Scientist: The target is the CerR family C-terminal domain-containing protein from Desulfobacter: MAGSEQGPRVSRIILREQMFPSPAYDTIFEGFLKPVLNALSTLIMAASGECDPRQATFKAMTLMGQVVIFRVARETIVRGLDLEGYSPEELEEIRRVLVANALAITATPSESSIRK

The starting minibinder is: MDEVIKRYEREIKKLRKEYGGDEEFKKIIEAFEFIIRFLKKLDKYKKYAKENGEEDDEDIRVFIFMLEVFLELFERLADRYDEKNN

Modelled complex:
């Protein structure tokens, strides 16, 4: 049971810096967002036959965006759906939608990858 | 949470054994591992917060949700790649 004096405060501060844009945004981008975007781009090219790295990056950004929007635009979404907040059941339902969208978007390469 | 983390750790071991020599797939495995490490930090924070009377934090629940979605996307796309090459 180590770190009881500083554990929760330090962990919360670290999470807040990683989750919210701030003067440390470059650190959050380099430490979390960029590796995820790069991995998604690589995987999209590998799994869908997308040969154009730019198109794969655009698709990766849309996948990142559809997930992140539920955090960034929480107030708009919660008010728009007349919710008090996100329940675990609602998040699971949203997950199913997001995964289905991602699989559809990456099912075939873009027209630029097919070559006209 | 512990069960989910253990499941994905087993998935990583399987992928590393099968595709560890594939340079492009190695980057995917590293990102997978990075997200798992982040989930472990969030799980420790969540457990500690619960012990200190700070119950169900929606912000943490949503962040865990985002990481789990990314893990599932990685898994599903990796499966699709595996099916194409095997």
């Amino acid at each position: 049971m180590a770190g009881s004096e500083q554990g929760p405060r330090v962990s919360r501060i670290i999470l807040r810096e990683q989750m919210f844009p701030s003067p440390a945004y470059d650190t959050i981008f380099e430490g979390f967002l960029k590796p995820v975007l790069n991995a998604l781009s690589t995987l999209i090219m590998a799994a869908s036959g997308e040969c154009d790295p730019r198109q794969a990056t655009f698709k990766a950004m849309t996948l990142m965006g559809q997930v992140v929007i539920f955090r960034v635009a929480r107030e708009t979404i919660v008010r728009g759906l007349d919710l008090e907040g996100y329940s675990p059941e609602e998040l699971e339902e949203i997950r199913r939608v997001l995964v289905a969208n991602a699989l559809a978007i990456t099912a075939t390469p873009s027209e630029s990858s097919i070559r006209k | 949470m512990d069960e989910v983390i253990k499941r994905y750790e087993r998935e990583i071991k399987k992928l590393r054994k099968e595709y560890g020599g594939d340079e492009e797939f190695k980057k995917i495995i590293e990102a997978f591992e990075f997200i798992i490490r982040f989930l472990k930090k969030l799980d420790k924070y969540k457990k500690y917060a619960k012990e200190n009377g700070e119950e169900d934090d929606e912000d943490i629940r949503v962040f865990i949700f985002m990481l789990e979605v990314f893990l599932e996307l990685f898994e599903r796309l990796a499966d699709r790649y595996d099916e194409k090459n095997n």

Colleague: All structures and binding outcomes here are computed predictions, not laboratory measurements.

Scientist: The first round is A31->V, in the binder's helix 2, where alanine only grazes target P35 and A39. What happens?

Colleague: Predicted affinity increases, making this the reference, the design that further replacements build on. Valine rests against target P35, V36 and A39, its extra methyl groups probably filling space over this nonpolar patch.

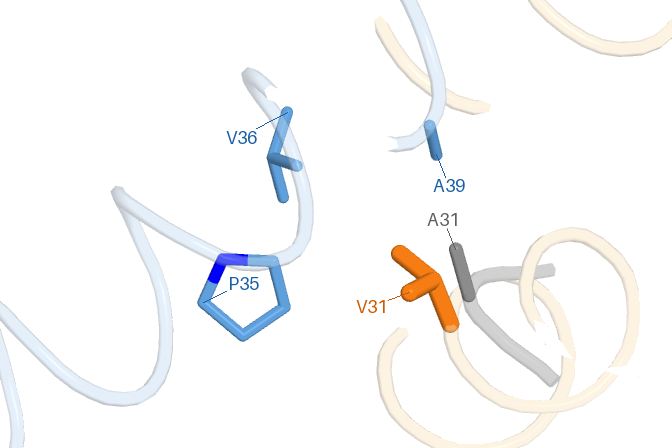
A31->V beside target P35, V36 and A39, with the old side chain gray, the new one orange and target residues blue. These views use one predicted model apiece and draw its polar contacts as dashes; some don't hold up in repeat predictions, and the text doesn't count them.

Scientist: Next is E24->W/I28->F/D59->F/F74->L. Binder E24 brushes target T42, I28 meets A39, T42 and L43, D59 has no regular partner, and F74 covers V36, A39, L40 and L43.

Colleague: Predicted affinity decreases sharply, so the reference stays. The new aromatics all find contacts, but L74 hardly reaches target L40 and L43. Losing that ring may leave a hollow, though no replacement is isolated.

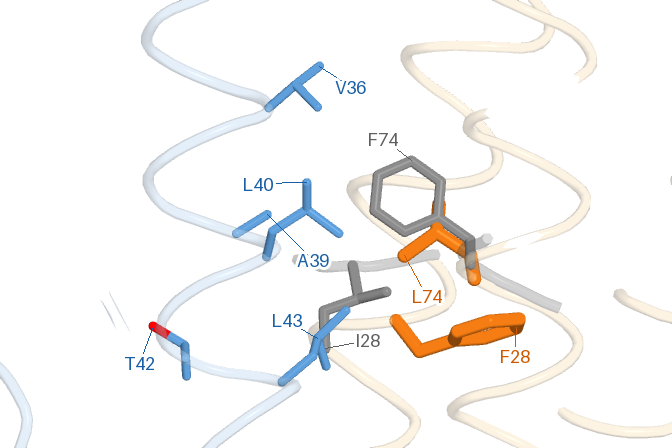
F74->L and I28->F with target V36, A39, L40, T42 and L43.

Scientist: What about E58->D, in helix 3? The glutamate forms a salt bridge with target R74 and lies against R74 and G85.

Colleague: It decreases predicted affinity and is dropped. Aspartate keeps the bridge but loses the packing, suggesting that reach matters alongside charge.

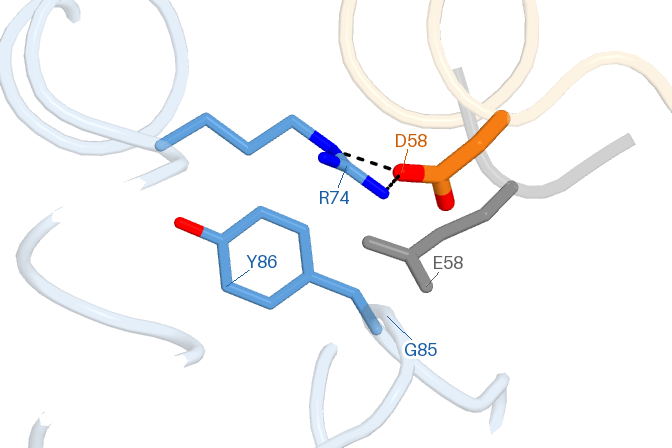
E58->D near target R74, G85 and Y86.

Scientist: And E54->Q, at a loop glutamate that pairs with target R12?

Colleague: Predicted affinity is about the same, and the reference keeps glutamate. Glutamine holds no lasting contact, so that salt bridge seems to contribute little.

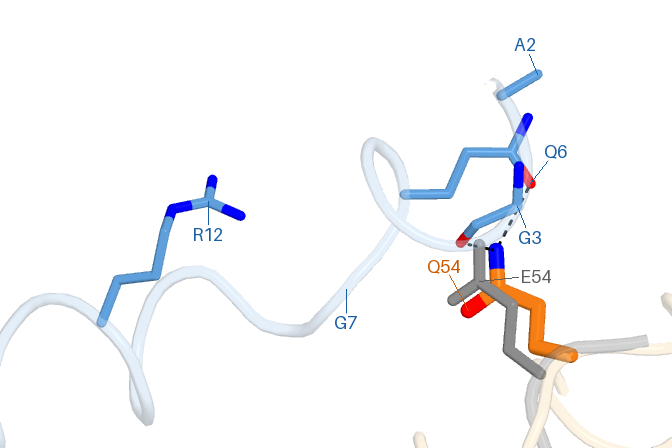
E54->Q with target A2, G3, Q6, G7 and R12.

Scientist: Take I28->A/I35->V/Y45->R/E68->Y. Binder I28 touches target A39, T42 and L43, I35 meets F32, Y45 leans on R12, and E68 bridges to R95.

Colleague: The set is discarded because predicted affinity decreases. V35 still meets target F32, but A28 retains only A39, and binder R45 and Y68 have no stable partners. Any of those losses could contribute.

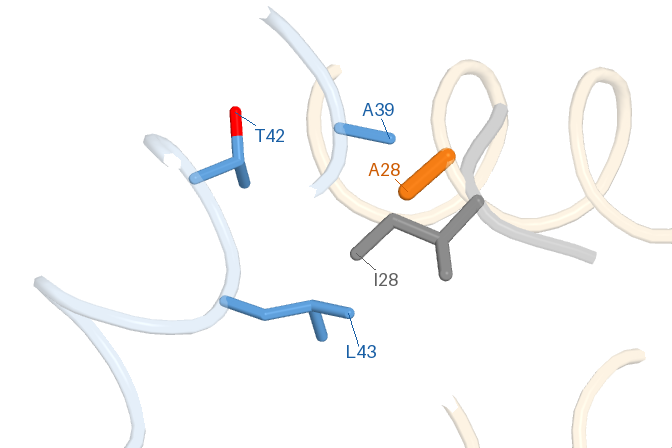
I28->A beside target A39, T42 and L43.

Scientist: How does R80->G fare? This helix 3 arginine touches target A47 and L103, and hydrogen-bonds to the L103 and T106 backbones and the T106 side chain.

Colleague: Predicted affinity decreases, so arginine stays. Glycine merely skims target A47. It probably suffers both from lacking a side chain and from its poor helix propensity.

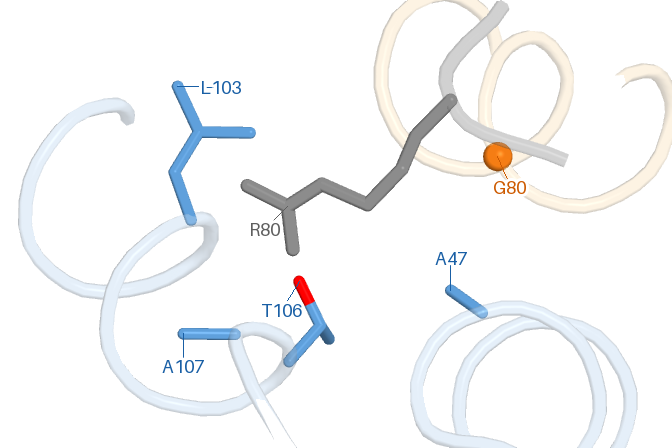
R80->G with target A47, L103, T106 and A107.

Scientist: Then L73->M, where the helix 3 leucine sits against target V99 and A102?

Colleague: That increases predicted affinity and becomes the reference. Methionine contacts target L63 and A102; its longer, unbranched chain plausibly reaches farther into this hydrophobic site.

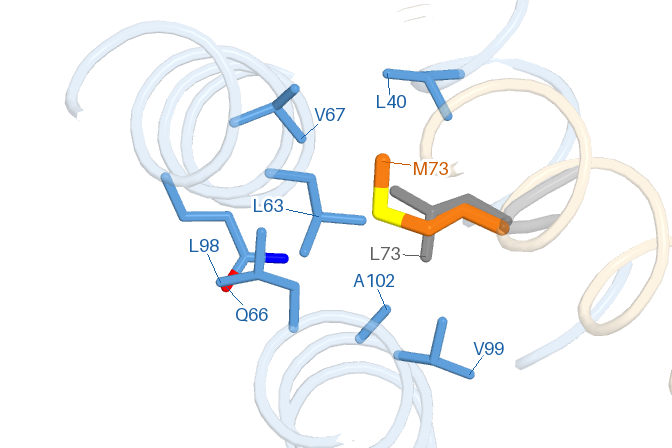
L73->M among target L40, L63, V67, L98, V99 and A102.

Scientist: What of K44->H? The helix 2 lysine has no consistent target contact.

Colleague: Predicted affinity hardly moves, and the reference stands. Histidine finds no partner either, as expected for a position outside the interface.

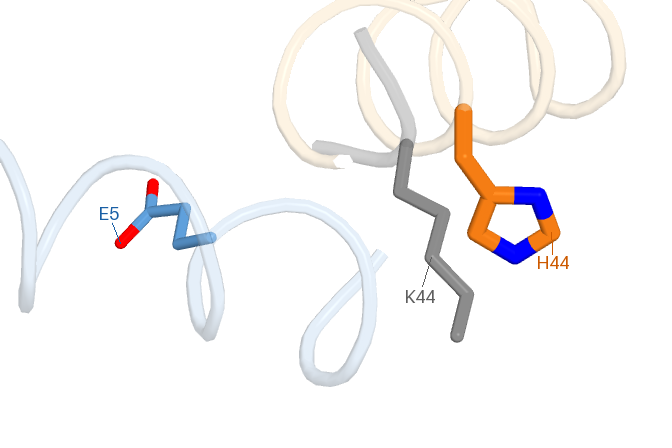
K44->H with target E5.

Scientist: M66->I changes a helix 3 methionine lying across target V67, V68 and R71. The result?

Colleague: There is little change in predicted affinity, so methionine remains. Isoleucine keeps target V67 and R71 but misses V68, while binder M73 picks up V67, perhaps compensating.

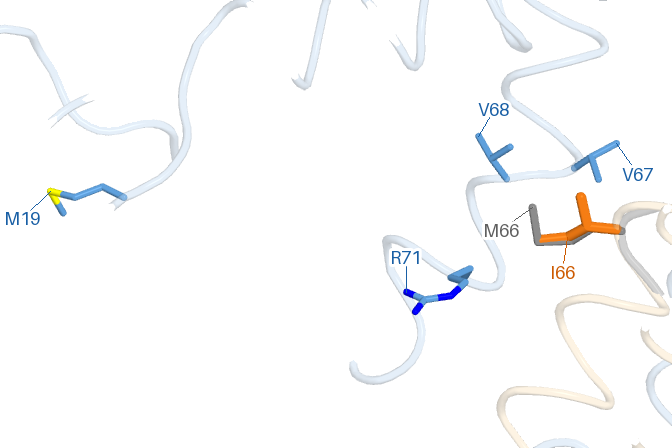
M66->I near target M19, V67, V68 and R71.

Scientist: Now I28->E/V69->T. Binder I28 contacts target A39, T42 and L43, while V69, in helix 3, contacts V67, R95 and L98.

Colleague: Together they increase predicted affinity, and both enter the reference. T69 keeps valine's partners, and E28 only brushes target T42 and A46. Binder V31 shifts from target P35 and V36 to T42 and L43, and binder F34 gains P35. Helix 2 may settle more favorably, but neither replacement can be credited alone.

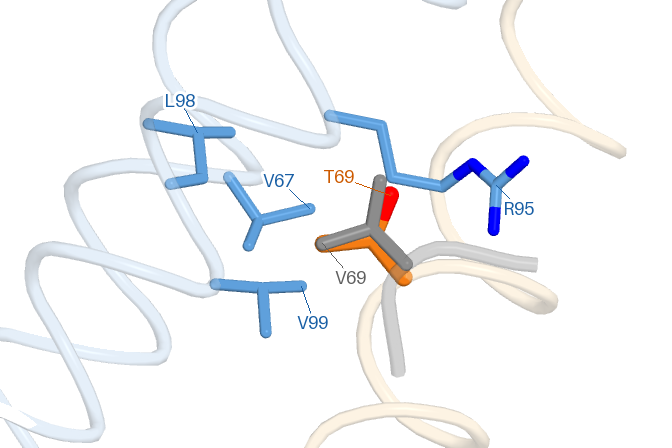
V69->T beside target V67, R95, L98 and V99.

Scientist: How about F70->L/R80->K? Binder F70 nestles among target F32, V36, M64 and V67; R80 touches A47 and hydrogen-bonds to L103 and T106.

Colleague: Predicted affinity decreases, and neither is kept. Lysine preserves some hydrogen bonding, whereas leucine reaches only target V36. The missing ring is a plausible cause, though the effects aren't separated.

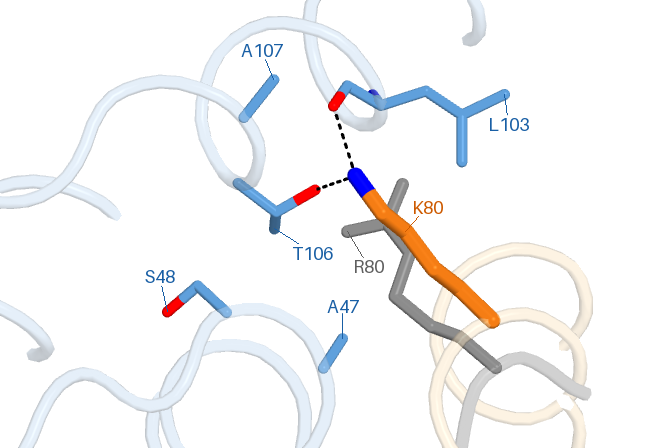
R80->K with target A47, S48, L103, T106 and A107.

Scientist: Consider K41->S/E54->L/F70->Y/E72->M. Binder K41 grazes target M19, E54 now hydrogen-bonds to S11, F70 occupies that same nonpolar site, and E72 pairs with R95 and touches V99.

Colleague: Predicted affinity stays roughly level, leaving the reference in place. Binder S41 and L54 lack steady partners, Y70 retains phenylalanine's contacts, and M72 lies against target R95 and V99. Tyrosine appears tolerated, and packing may offset the lost salt bridge.

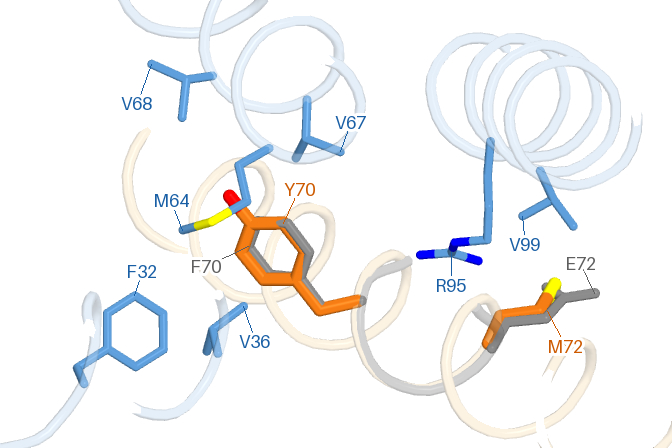
F70->Y and E72->M with target F32, V36, M64, V67, R95 and V99.

Scientist: What comes of F63->L/E68->R/T69->I/M73->A, all in helix 3? Binder F63 contacts target L15, M19 and R71; E68 skims R95; T69 meets V67, R95 and L98; and M73 meets V67, L98 and A102.

Colleague: A large decrease in predicted affinity rules the set out. The binder shifts position. Its I69 keeps the same partners, but its L63 and A73 scarcely reach target F20 and L40, respectively, and R68 puts positive charge beside target R95. Lost packing and repulsion probably combine.

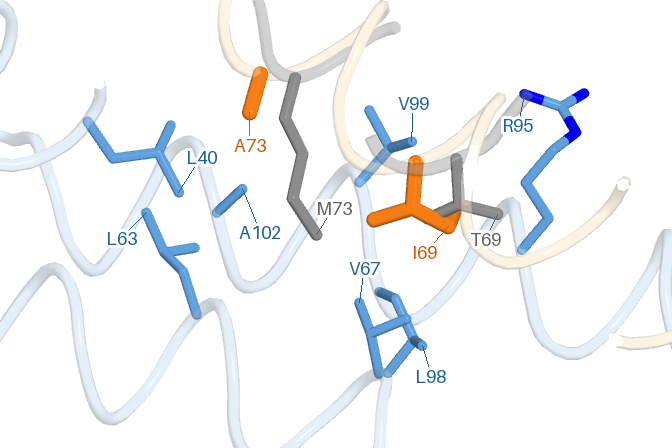
T69->I and M73->A among target L40, L63, V67, R95, L98 and A102.

Scientist: And E28->V/I35->V/F63->D/R76->V? Binder E28 lightly touches target T42 and A46, I35 grazes L43, F63 lies on L15, M19 and R71, and R76 on V99 and L103.

Colleague: Predicted affinity increases, and the whole set joins the reference. Binder D63 forms salt bridges with target R16 and R71, and D59 also pairs with R71. Binder V28 remains peripheral, V35 has no regular contact, V76 keeps target V99, and R80 loses its hydrogen bonds to the target backbone. Charge complementarity is the likeliest benefit, although D63 isn't tested alone.

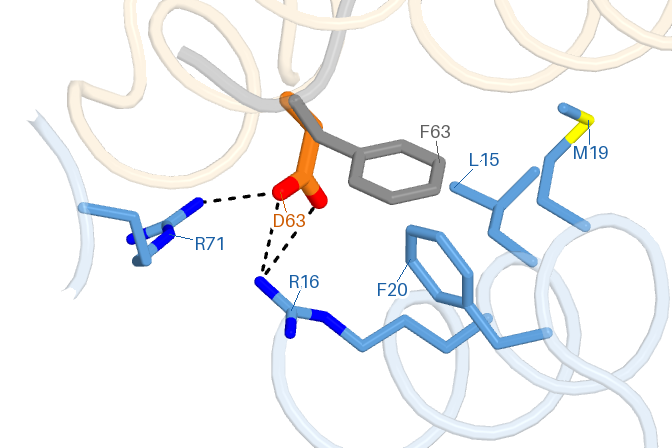
F63->D near target L15, R16, M19, F20 and R71.

Scientist: E72->D shortens a glutamate that now just rests on target V99. What follows?

Colleague: Predicted affinity is essentially unchanged, so glutamate stays. Aspartate keeps that contact and adds a salt bridge with target R95, whose benefit may be cancelled by the cost of shedding water.

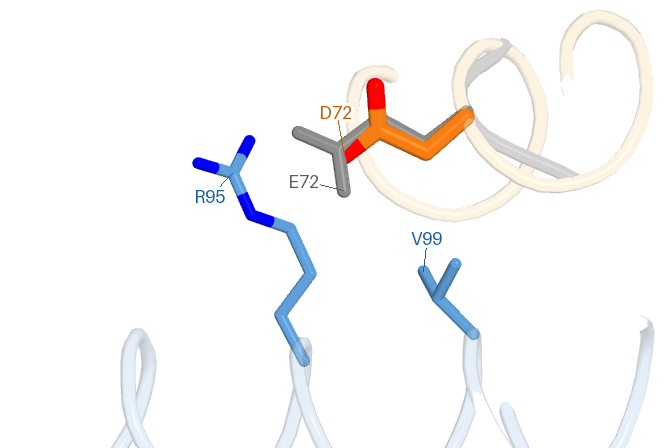
E72->D beside target R95 and V99.

Scientist: What about I60->E/K84->M? Binder I60 brushes target R12, while K84 lies against A47 and S48 and hydrogen-bonds to their backbones.

Colleague: The pair decreases predicted affinity and is left out. E60 contacts target R12, and M84 keeps lysine's packing without the hydrogen bonds. Helix 2 contacts also rearrange, with binder V28 gaining while V31 and F34 lose. The missing bonds may matter, but the cause is unresolved.

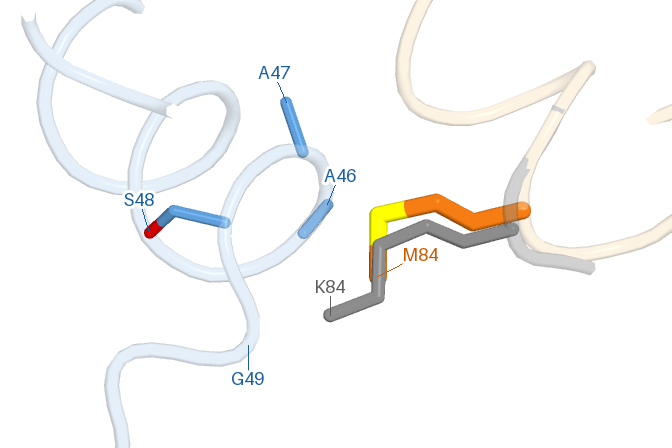
K84->M with target A46, A47, S48 and G49.

Scientist: Which design is best overall?

Colleague: The reference from round fourteen, carrying I28->V/A31->V/I35->V/F63->D/V69->T/L73->M/R76->V. Its predicted affinity increases greatly over the start, and its interface is modelled with confidence: MDEVIKRYEREIKKLRKEYGGDEEFKKVIEVFEFVIRFLKKLDKYKKYAKENGEEDDEDIRVDIFMLETFLEMFEVLADRYDEKNN

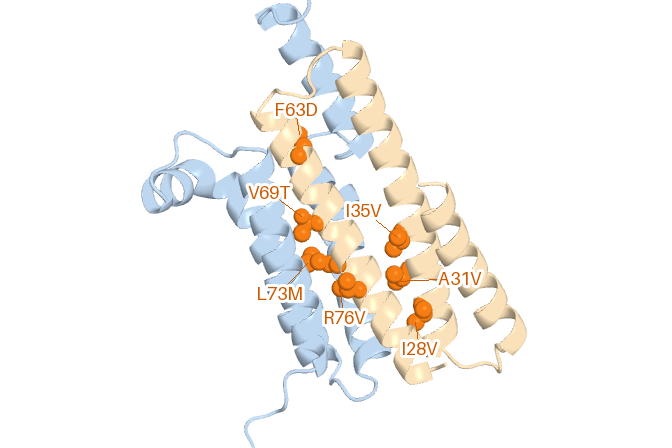
The whole final complex, with the target pale blue, the binder pale orange and side chains differing from the start as orange spheres.

Scientist: So what does this target want from a binder?

Colleague: The predictions favor a well-filled hydrophobic face on helix 3. That means methionine at binder position 73 reaching target L63 and A102, and probably aromatic rings at 70, against F32, V36, M64 and V67, and at 74, against A39, L40 and L43. Binder F65 and M66 extend that face, threonine fits at 69, and helix 2 does better with valine than alanine at 31.

Toward one end, they favor acids facing target arginines: glutamate rather than aspartate at binder 58 for R74 and, on evidence from grouped replacements, aspartate at 63 for R16 and R71. At the other end, they favor keeping binder R80, and perhaps K84, as long hydrogen-bond donors near target A47.

They argue against shrinking binder 70, 73 or 74 and against positive charge beside target R95, though those lessons also come from combinations. Glycine at 80 is disfavored on its own, while the single replacements at 44, 54, 66 and 72 make little predicted difference.